The target is head decoration protein.

Target sequence: MGMYGIETRTYEAKNFFAGDFQTLTETGTAGGELVEHTPVTENSEGKIVAVTAETVANVVGITAAAAAADEPVVYYMTGEFFQEALNMPDGVTAEDIKGPLRKMSIFLRTLN

Starting minibinder: GHNFHTATINIFLEDIRTGVHQVRITNVSRKDLKNDKVYREILEKIIKEFPEVFSEDDVERVVKILSKLIPEQKITLKSGSTALLALEVREED

Predicted structure:
Amino acid sequence: MGMYGIETRTYEAKNFFAGDFQTLTETGTAGGELVEHTPVTENSEGKIVAVTAETVANVVGITAAAAAADEPVVYYMTGEFFQEALNMPDGVTAEDIKGPLRKMSIFLRTLN
Amino acid sequence: GHNFHTATINIFLEDIRTGVHQVRITNVSRKDLKNDKVYREILEKIIKEFPEVFSEDDVERVVKILSKLIPEQKITLKSGSTALLALEVREED
Repeated sequence: MGMYGIETRTYEAKNFFAGDFQTLTETGTAGGELVEHTPVTENSEGKIVAVTAETVANVVGITAAAAAADEPVVYYMTGEFFQEALNMPDGVTAEDIKGPLRKMSIFLRTLN
Repeated sequence: GHNFHTATINIFLEDIRTGVHQVRITNVSRKDLKNDKVYREILEKIIKEFPEVFSEDDVERVVKILSKLIPEQKITLKSGSTALLALEVREED
């Protein structure tokens, strides 16, 4: 047996999932460092990057886990999420992205 | 001199009630990448930590997938939860 390491990290559903709408995930290649719960888009090289104010209309999902550049990144394509739990990129508000996300069956709710 | 060739395996257990559990196995040697015994040892630890998501009934299928060195594979576990298996080889060549 080798000298491998095992680490576990949980990206908790509490205060993130706002309902039981079924989540579907997809995997892409990270185009840079990504943190969990970040709205993402596909860049011209086909890699997954955080949305910007200029690309918000092209959002493809919300990251489920963190990833380093060129690592696999898992992102939600559908679901119900509390908008307060999202890691919004600079210049992007929930109001800006709610419409684009809604069109792909990602529904933002407010934590109350 | 000696090239140390390692891999990283990520197992994402997608459980709608508790969230996504990432099990990251690092520094997996070339010998261990095709060693079913090592995979069974790892999966038994996952069963102990997440018994409601991953069970003994899932082990044989996951071992077979991991030993094929497929870069990523998504499967449905007996619990109904989803597992994403992702392999990243850090090489050298």

All structures and changes in binding described here are predictions, not measurements.

Q: Would you expect F12E to help this binder engage the target?

A: No, it should greatly hinder engagement. In the starting design, our first parent, Phe12 on strand 1 rests against the target's Ala65 and Val74. With glutamate there, no reliable complex is modelled, probably because a charge is costly to bury against nonpolar side chains. Phe12 stays.

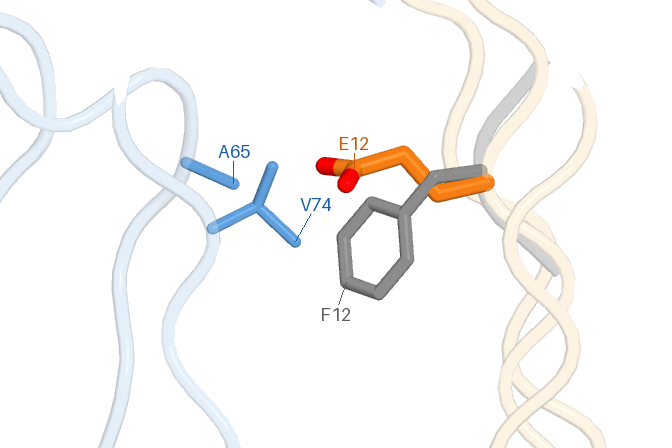
F12E is overlaid on the parent's pose, with the old side chain gray, the new one orange, and target Ala65 and Val74 blue. Here and below, any dashes link polar atoms that lie close in one sampled model; the description keeps to bonds found in a majority of the models.

Q: Before I order T18V with K74I, do they hurt binding?

A: Yes, predicted binding suffers badly. The parent's Thr18, on strand 2, pairs its backbone with target Ala13, while its Lys74, on strand 3, hydrogen-bonds to the backbone and side chain of target Thr25. The variant cannot be placed with confidence and is dropped. Isoleucine cannot supply lysine's side-chain bonds, but either swap could be responsible.

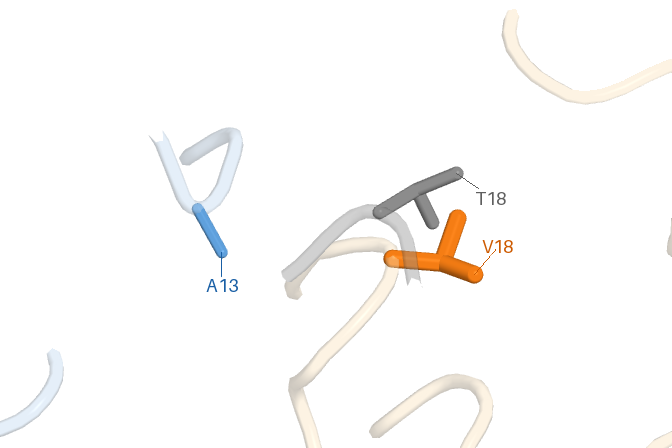
T18V is shown beside target Ala13.

Q: What's the binding outcome of E72G?

A: No meaningful shift is predicted. Binder Glu72, on strand 3, lies against target Thr27, whereas glycine has no lasting contact. Binder Lys74 also loses a hydrogen bond to target Thr25, but new contacts with the target's Thr23, Thr25 and Pro72 may compensate. The parent is unchanged.

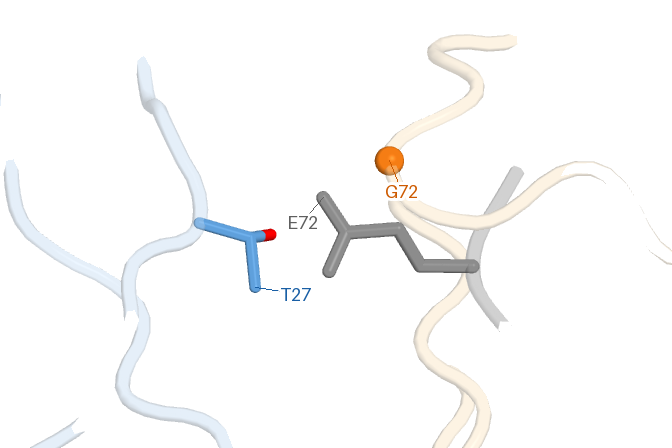
E72G is shown beside target Thr27.

Q: Would you expect E14M to help the binder engage?

A: Yes, it should help. Glu14, on the binder's first strand, both touches and hydrogen-bonds to target Thr25. Methionine gives up the bond and keeps the packing, which suggests that a flexible, nonpolar chain suits this spot better than a charge. This variant becomes the parent.

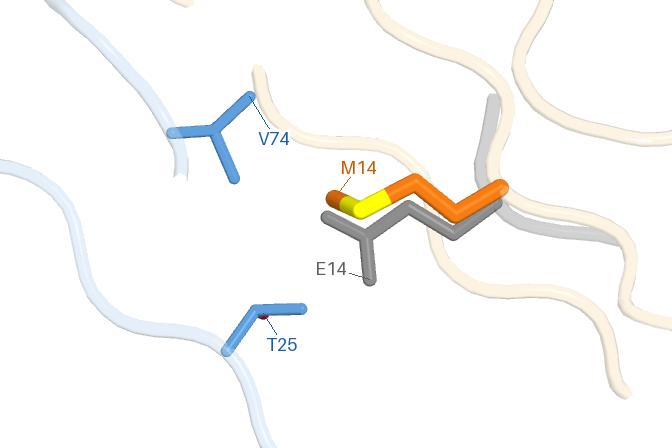
E14M appears with target Thr25 and Val74.

Q: Before M14Q and V23N go on the order sheet, do they hurt binding?

A: Yes, modelled binding falls sharply. The parent's Met14 sits against target Thr25, and its Val23, on strand 2, against target Thr8. With amides at both positions, no dependable pose emerges. Replacing nonpolar packing with groups that prefer water may be the cause, though the swaps' effects cannot be separated. Neither is kept.

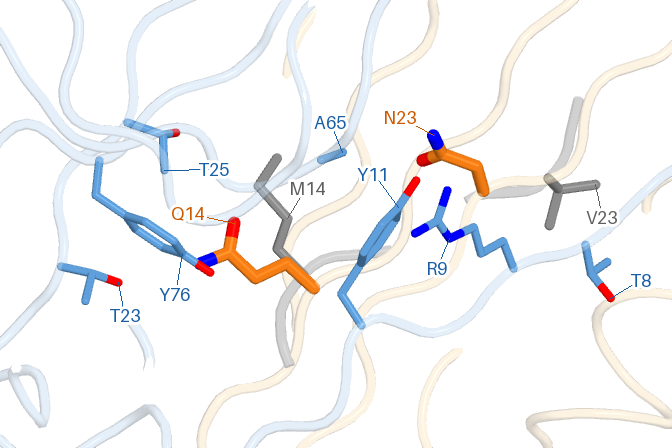
V23N and M14Q are overlaid on the parent's pose, among target residues including Thr8, Thr25 and Tyr76.

Q: What happens to binding with T6S and D15I?

A: A large predicted reduction, so the parent stands. Neither of these strand 1 positions holds a steady target contact, before or after. Elsewhere, some contacts form, but binder Thr18 loses its backbone bond to target Ala13, and binder Ile25 and Ile42 leave target Ile6 and Tyr4, respectively. Direct contacts do not explain the result; the binder's sheet may have shifted.

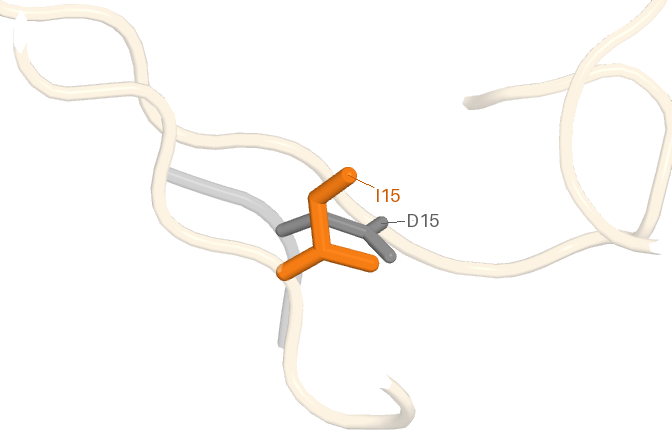
D15I is shown with no target residue near enough to draw.

Q: Should I16M with R24K help the binder engage the target?

A: Yes, the pair should help. In a binder loop, Ile16 touches target Phe17, and methionine reaches target Thr23 as well, perhaps through its longer, unbranched chain. On strand 2, Lys24 preserves arginine's backbone bond to target Glu7 and salt bridge to Glu71. Binder Asp32 and Lys37 also pick up the target's Gly2 and Met1, respectively. Neither swap can be credited alone, and both carry forward.

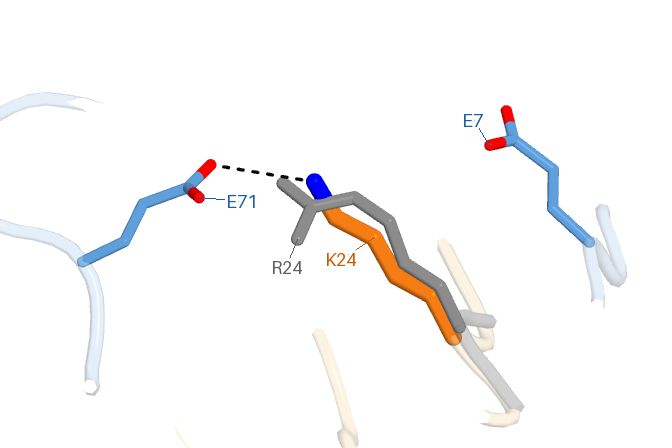
R24K appears with target Glu7 and Glu71.

Q: Before I order L84I with E88K, tell me: does binding suffer?

A: No, it is actually predicted to improve. On binder strand 4, Leu84 only grazes target Thr27 and Val74, while isoleucine settles against Val74. Along the same strand, Glu88 touches target Pro72, while lysine hydrogen-bonds to the backbone of target Asp70. A positive charge plausibly suits the acidic Asp70 and Glu71 there, though the packing change could matter too. Binder Met14 and Lys37 lose touch with target Thr25 and Met1, yet this variant becomes the parent.

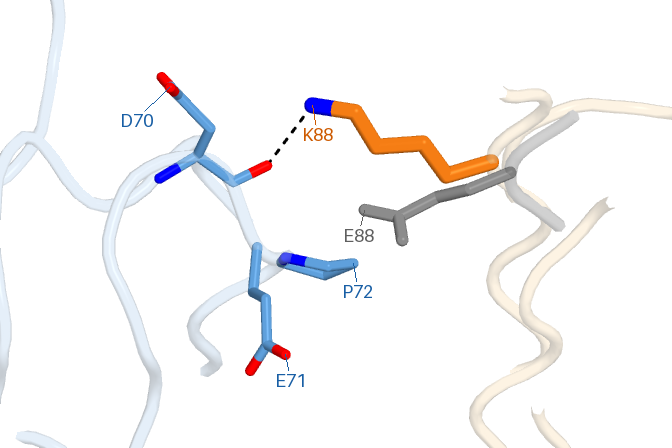
E88K appears with target Asp70, Glu71 and Pro72.

Q: What's the binding outcome of N35D?

A: Essentially no computed change. Asn35, in a binder loop, merely brushes target Met1, and aspartate makes no steady contact. Binder Val38 also leaves Met1, suggesting that this tip of the target contributes little. The parent keeps Asn35.

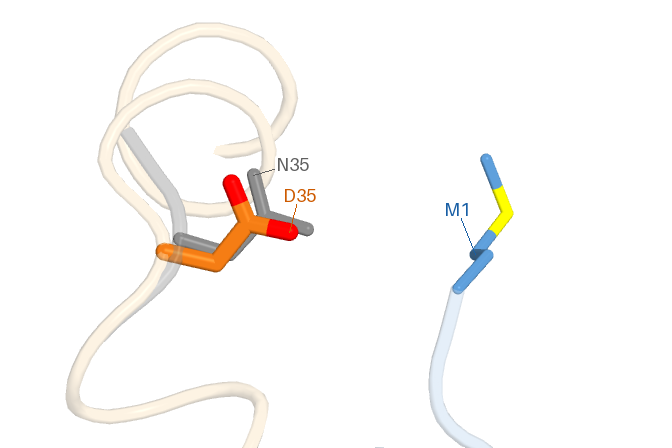
N35D is shown beside target Met1.

Q: Would you expect E41V with I42F to aid engagement?

A: No, engagement seems unaffected in the prediction. On binder helix 2, Glu41 hydrogen-bonds to target Tyr4, whereas valine leans on target Met1. Neighboring Ile42 contacts the target's Tyr4 and Ile6, but phenylalanine contacts only Tyr4, which binder Val38 no longer touches. This surface appears to accept more than one packing arrangement. Neither swap is retained.

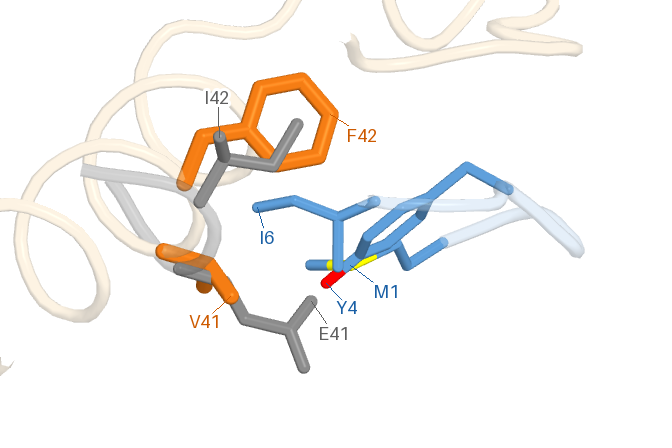
I42F and E41V appear with target Met1, Tyr4 and Ile6.

Q: Before I add Q22N with I25Y to the order, do they hurt binding?

A: Yes, binding is expected to suffer greatly. On binder strand 2, the shorter Asn22 keeps glutamine's backbone pairing with target Arg9 but loses its hydrogen bond to target Tyr11. Binder Tyr25 still meets target Tyr4 and Ile6, as isoleucine does. However, binder Thr18, Val38 and Ile42 lose target Ala13, Met1 and Ile6, respectively. Lost reach, added bulk or both may unsettle the interface, and the parent stays.

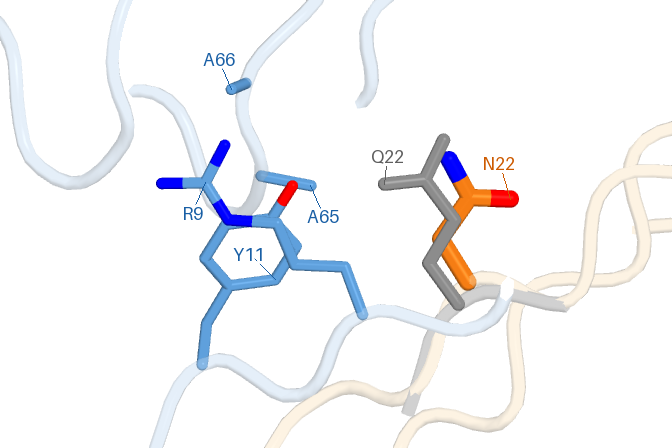
Q22N appears with target Arg9, Tyr11, Ala65 and Ala66.

Q: What do M16R and K45I do to binding?

A: They bring no meaningful predicted shift. Like methionine, Arg16 in the binder's loop rests on target Phe17; it also touches the target's Asp20 and hydrogen-bonds to the backbone at Gly19 and Phe21. Binder position 45, on helix 2, only skims target Ile6 either way. The added bonds may merely repay the cost of displacing water. The parent is unchanged.

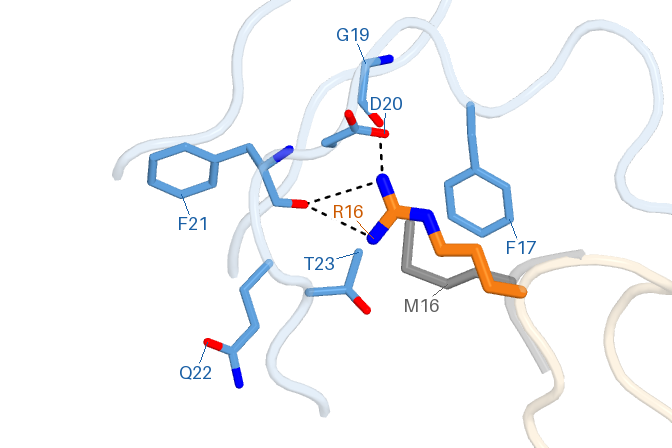
M16R appears among target residues including Phe17, Gly19, Asp20 and Phe21.

Q: Would you expect Q22F with K24R to help this binder?

A: No, they should strongly hinder engagement. Both strand 2 positions keep their backbone pairing. Binder Phe22, however, trades the hydrogen bond to target Tyr11 for packing against target Ala65, and binder Arg24 lacks lysine's salt bridge to target Glu71. Arginine forms that bridge in earlier parents, so suspicion falls more on Q22F, although it is not tested alone. Both swaps are dropped.

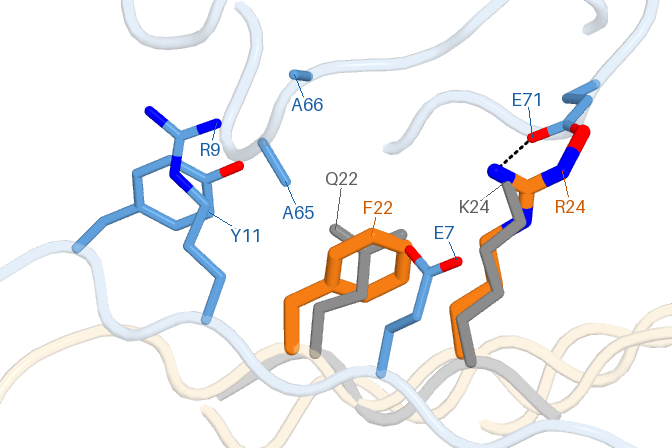
Q22F and K24R appear among target residues including Tyr11, Ala65 and Glu71.

Q: Before I order M16V with G19I, will they hurt binding?

A: Yes, severely, by prediction. The parent's Met16 lies against target Phe17, and its Gly19, on strand 2, lightly touches target Tyr11, Glu12 and Ala13. The variant has no trustworthy bound structure and is set aside. Since position 16 accommodates isoleucine, methionine and arginine, crowding at position 19 is a reasonable but unproven explanation.

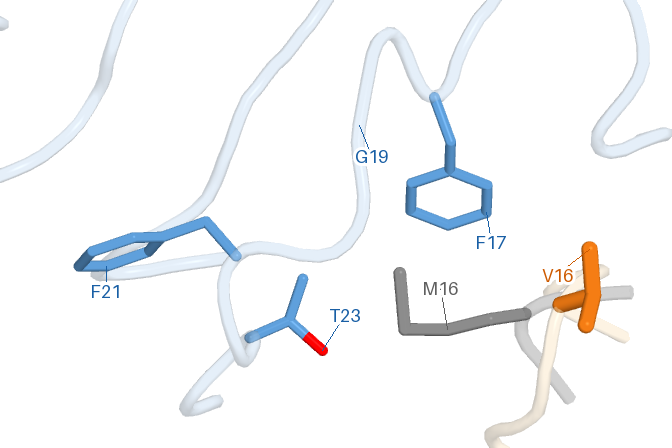
M16V is overlaid on the parent's pose, with target Phe17, Gly19, Phe21 and Thr23.

Q: What's the binding outcome of V20Y with V28R?

A: A large computed reduction. On binder strand 2, Tyr20 retains valine's backbone bond and packing with target Tyr11, and also touches and hydrogen-bonds to target Ala64. In a binder loop, Val28 grazes target Tyr4, whereas arginine pairs its backbone with target Met3. Despite these and other gains, binder Phe12 loses target Ala65 and Val74, and binder Met14 loses target Tyr76. The bulky tyrosine may wedge strand 1 off that nonpolar patch. The parent stands.

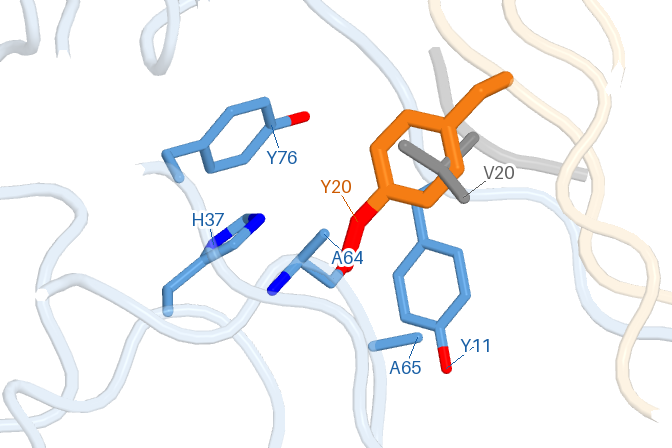
V20Y appears among target residues including Tyr11, Ala64, Ala65 and Tyr76.

Q: Would you expect F50Y with I84V to improve engagement?

A: No, modelled engagement is about the same. Phe50, in a binder loop, rests against target Thr8, while tyrosine only brushes Thr8 and Thr10. On strand 4, Val84 keeps isoleucine's contact with target Val74, so a smaller branched side chain seems sufficient. Binder Ile25 and Glu49 lose packing with target Ile6 and Thr8 at little apparent cost. Neither swap is adopted.

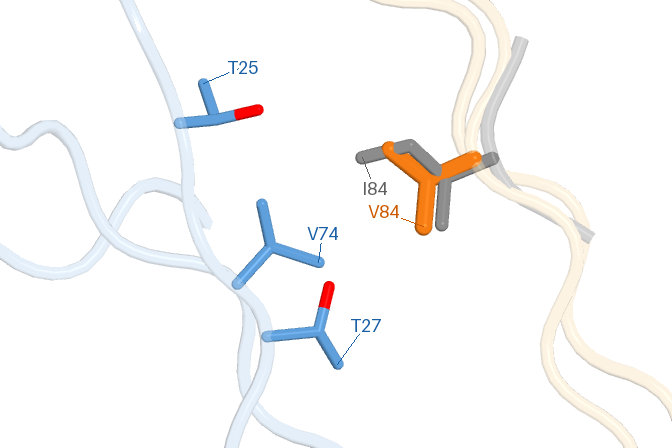
I84V appears with target Thr25, Thr27 and Val74.

The best design overall carries E14M, I16M, R24K, L84I and E88K. Its interface is confidently modelled, and it is predicted to bind far better than the start.

Its sequence: GHNFHTATINIFLMDMRTGVHQVKITNVSRKDLKNDKVYREILEKIIKEFPEVFSEDDVERVVKILSKLIPEQKITLKSGSTAILALKVREED

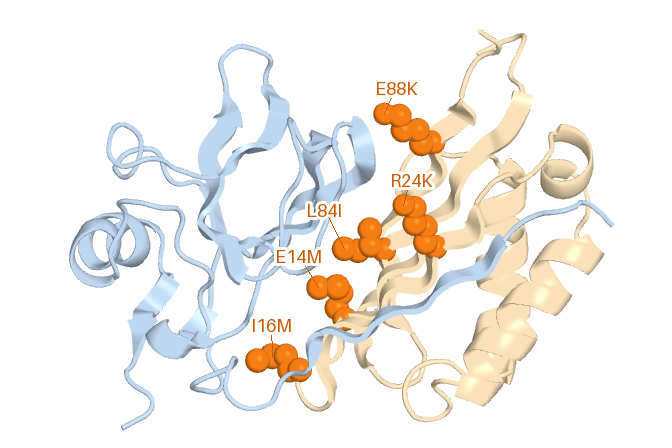
The final complex shows the target in pale blue and the binder in pale orange, with side chains that differ from the start as orange spheres.

The predictions favor a binder whose second strand pairs along the target's backbone from Gly5 to Ala13. On that strand they favor compact Gly19 and Val20, nonpolar Val23 and Ile25, Gln22 reaching target Tyr11, and a positive residue at 24 facing target Glu71. Beside it, they favor nonpolar Phe12, Met14 and Ile84 over the target's Ala65, Val74 and Tyr76, and Met16 against target Phe17. Binder lysines at 74 and 88 supply hydrogen bonds to target Thr25 and the backbone of Asp70.

Binder positions 35, 41, 42, 45, 50 and 72 appear tolerant of the swaps tried. Although much of the evidence comes from paired swaps, the predictions argue against a charge at 12, added bulk along the pairing strand, losing the hydrogen bond from Gln22, and gaining new contacts at the expense of the nonpolar patch.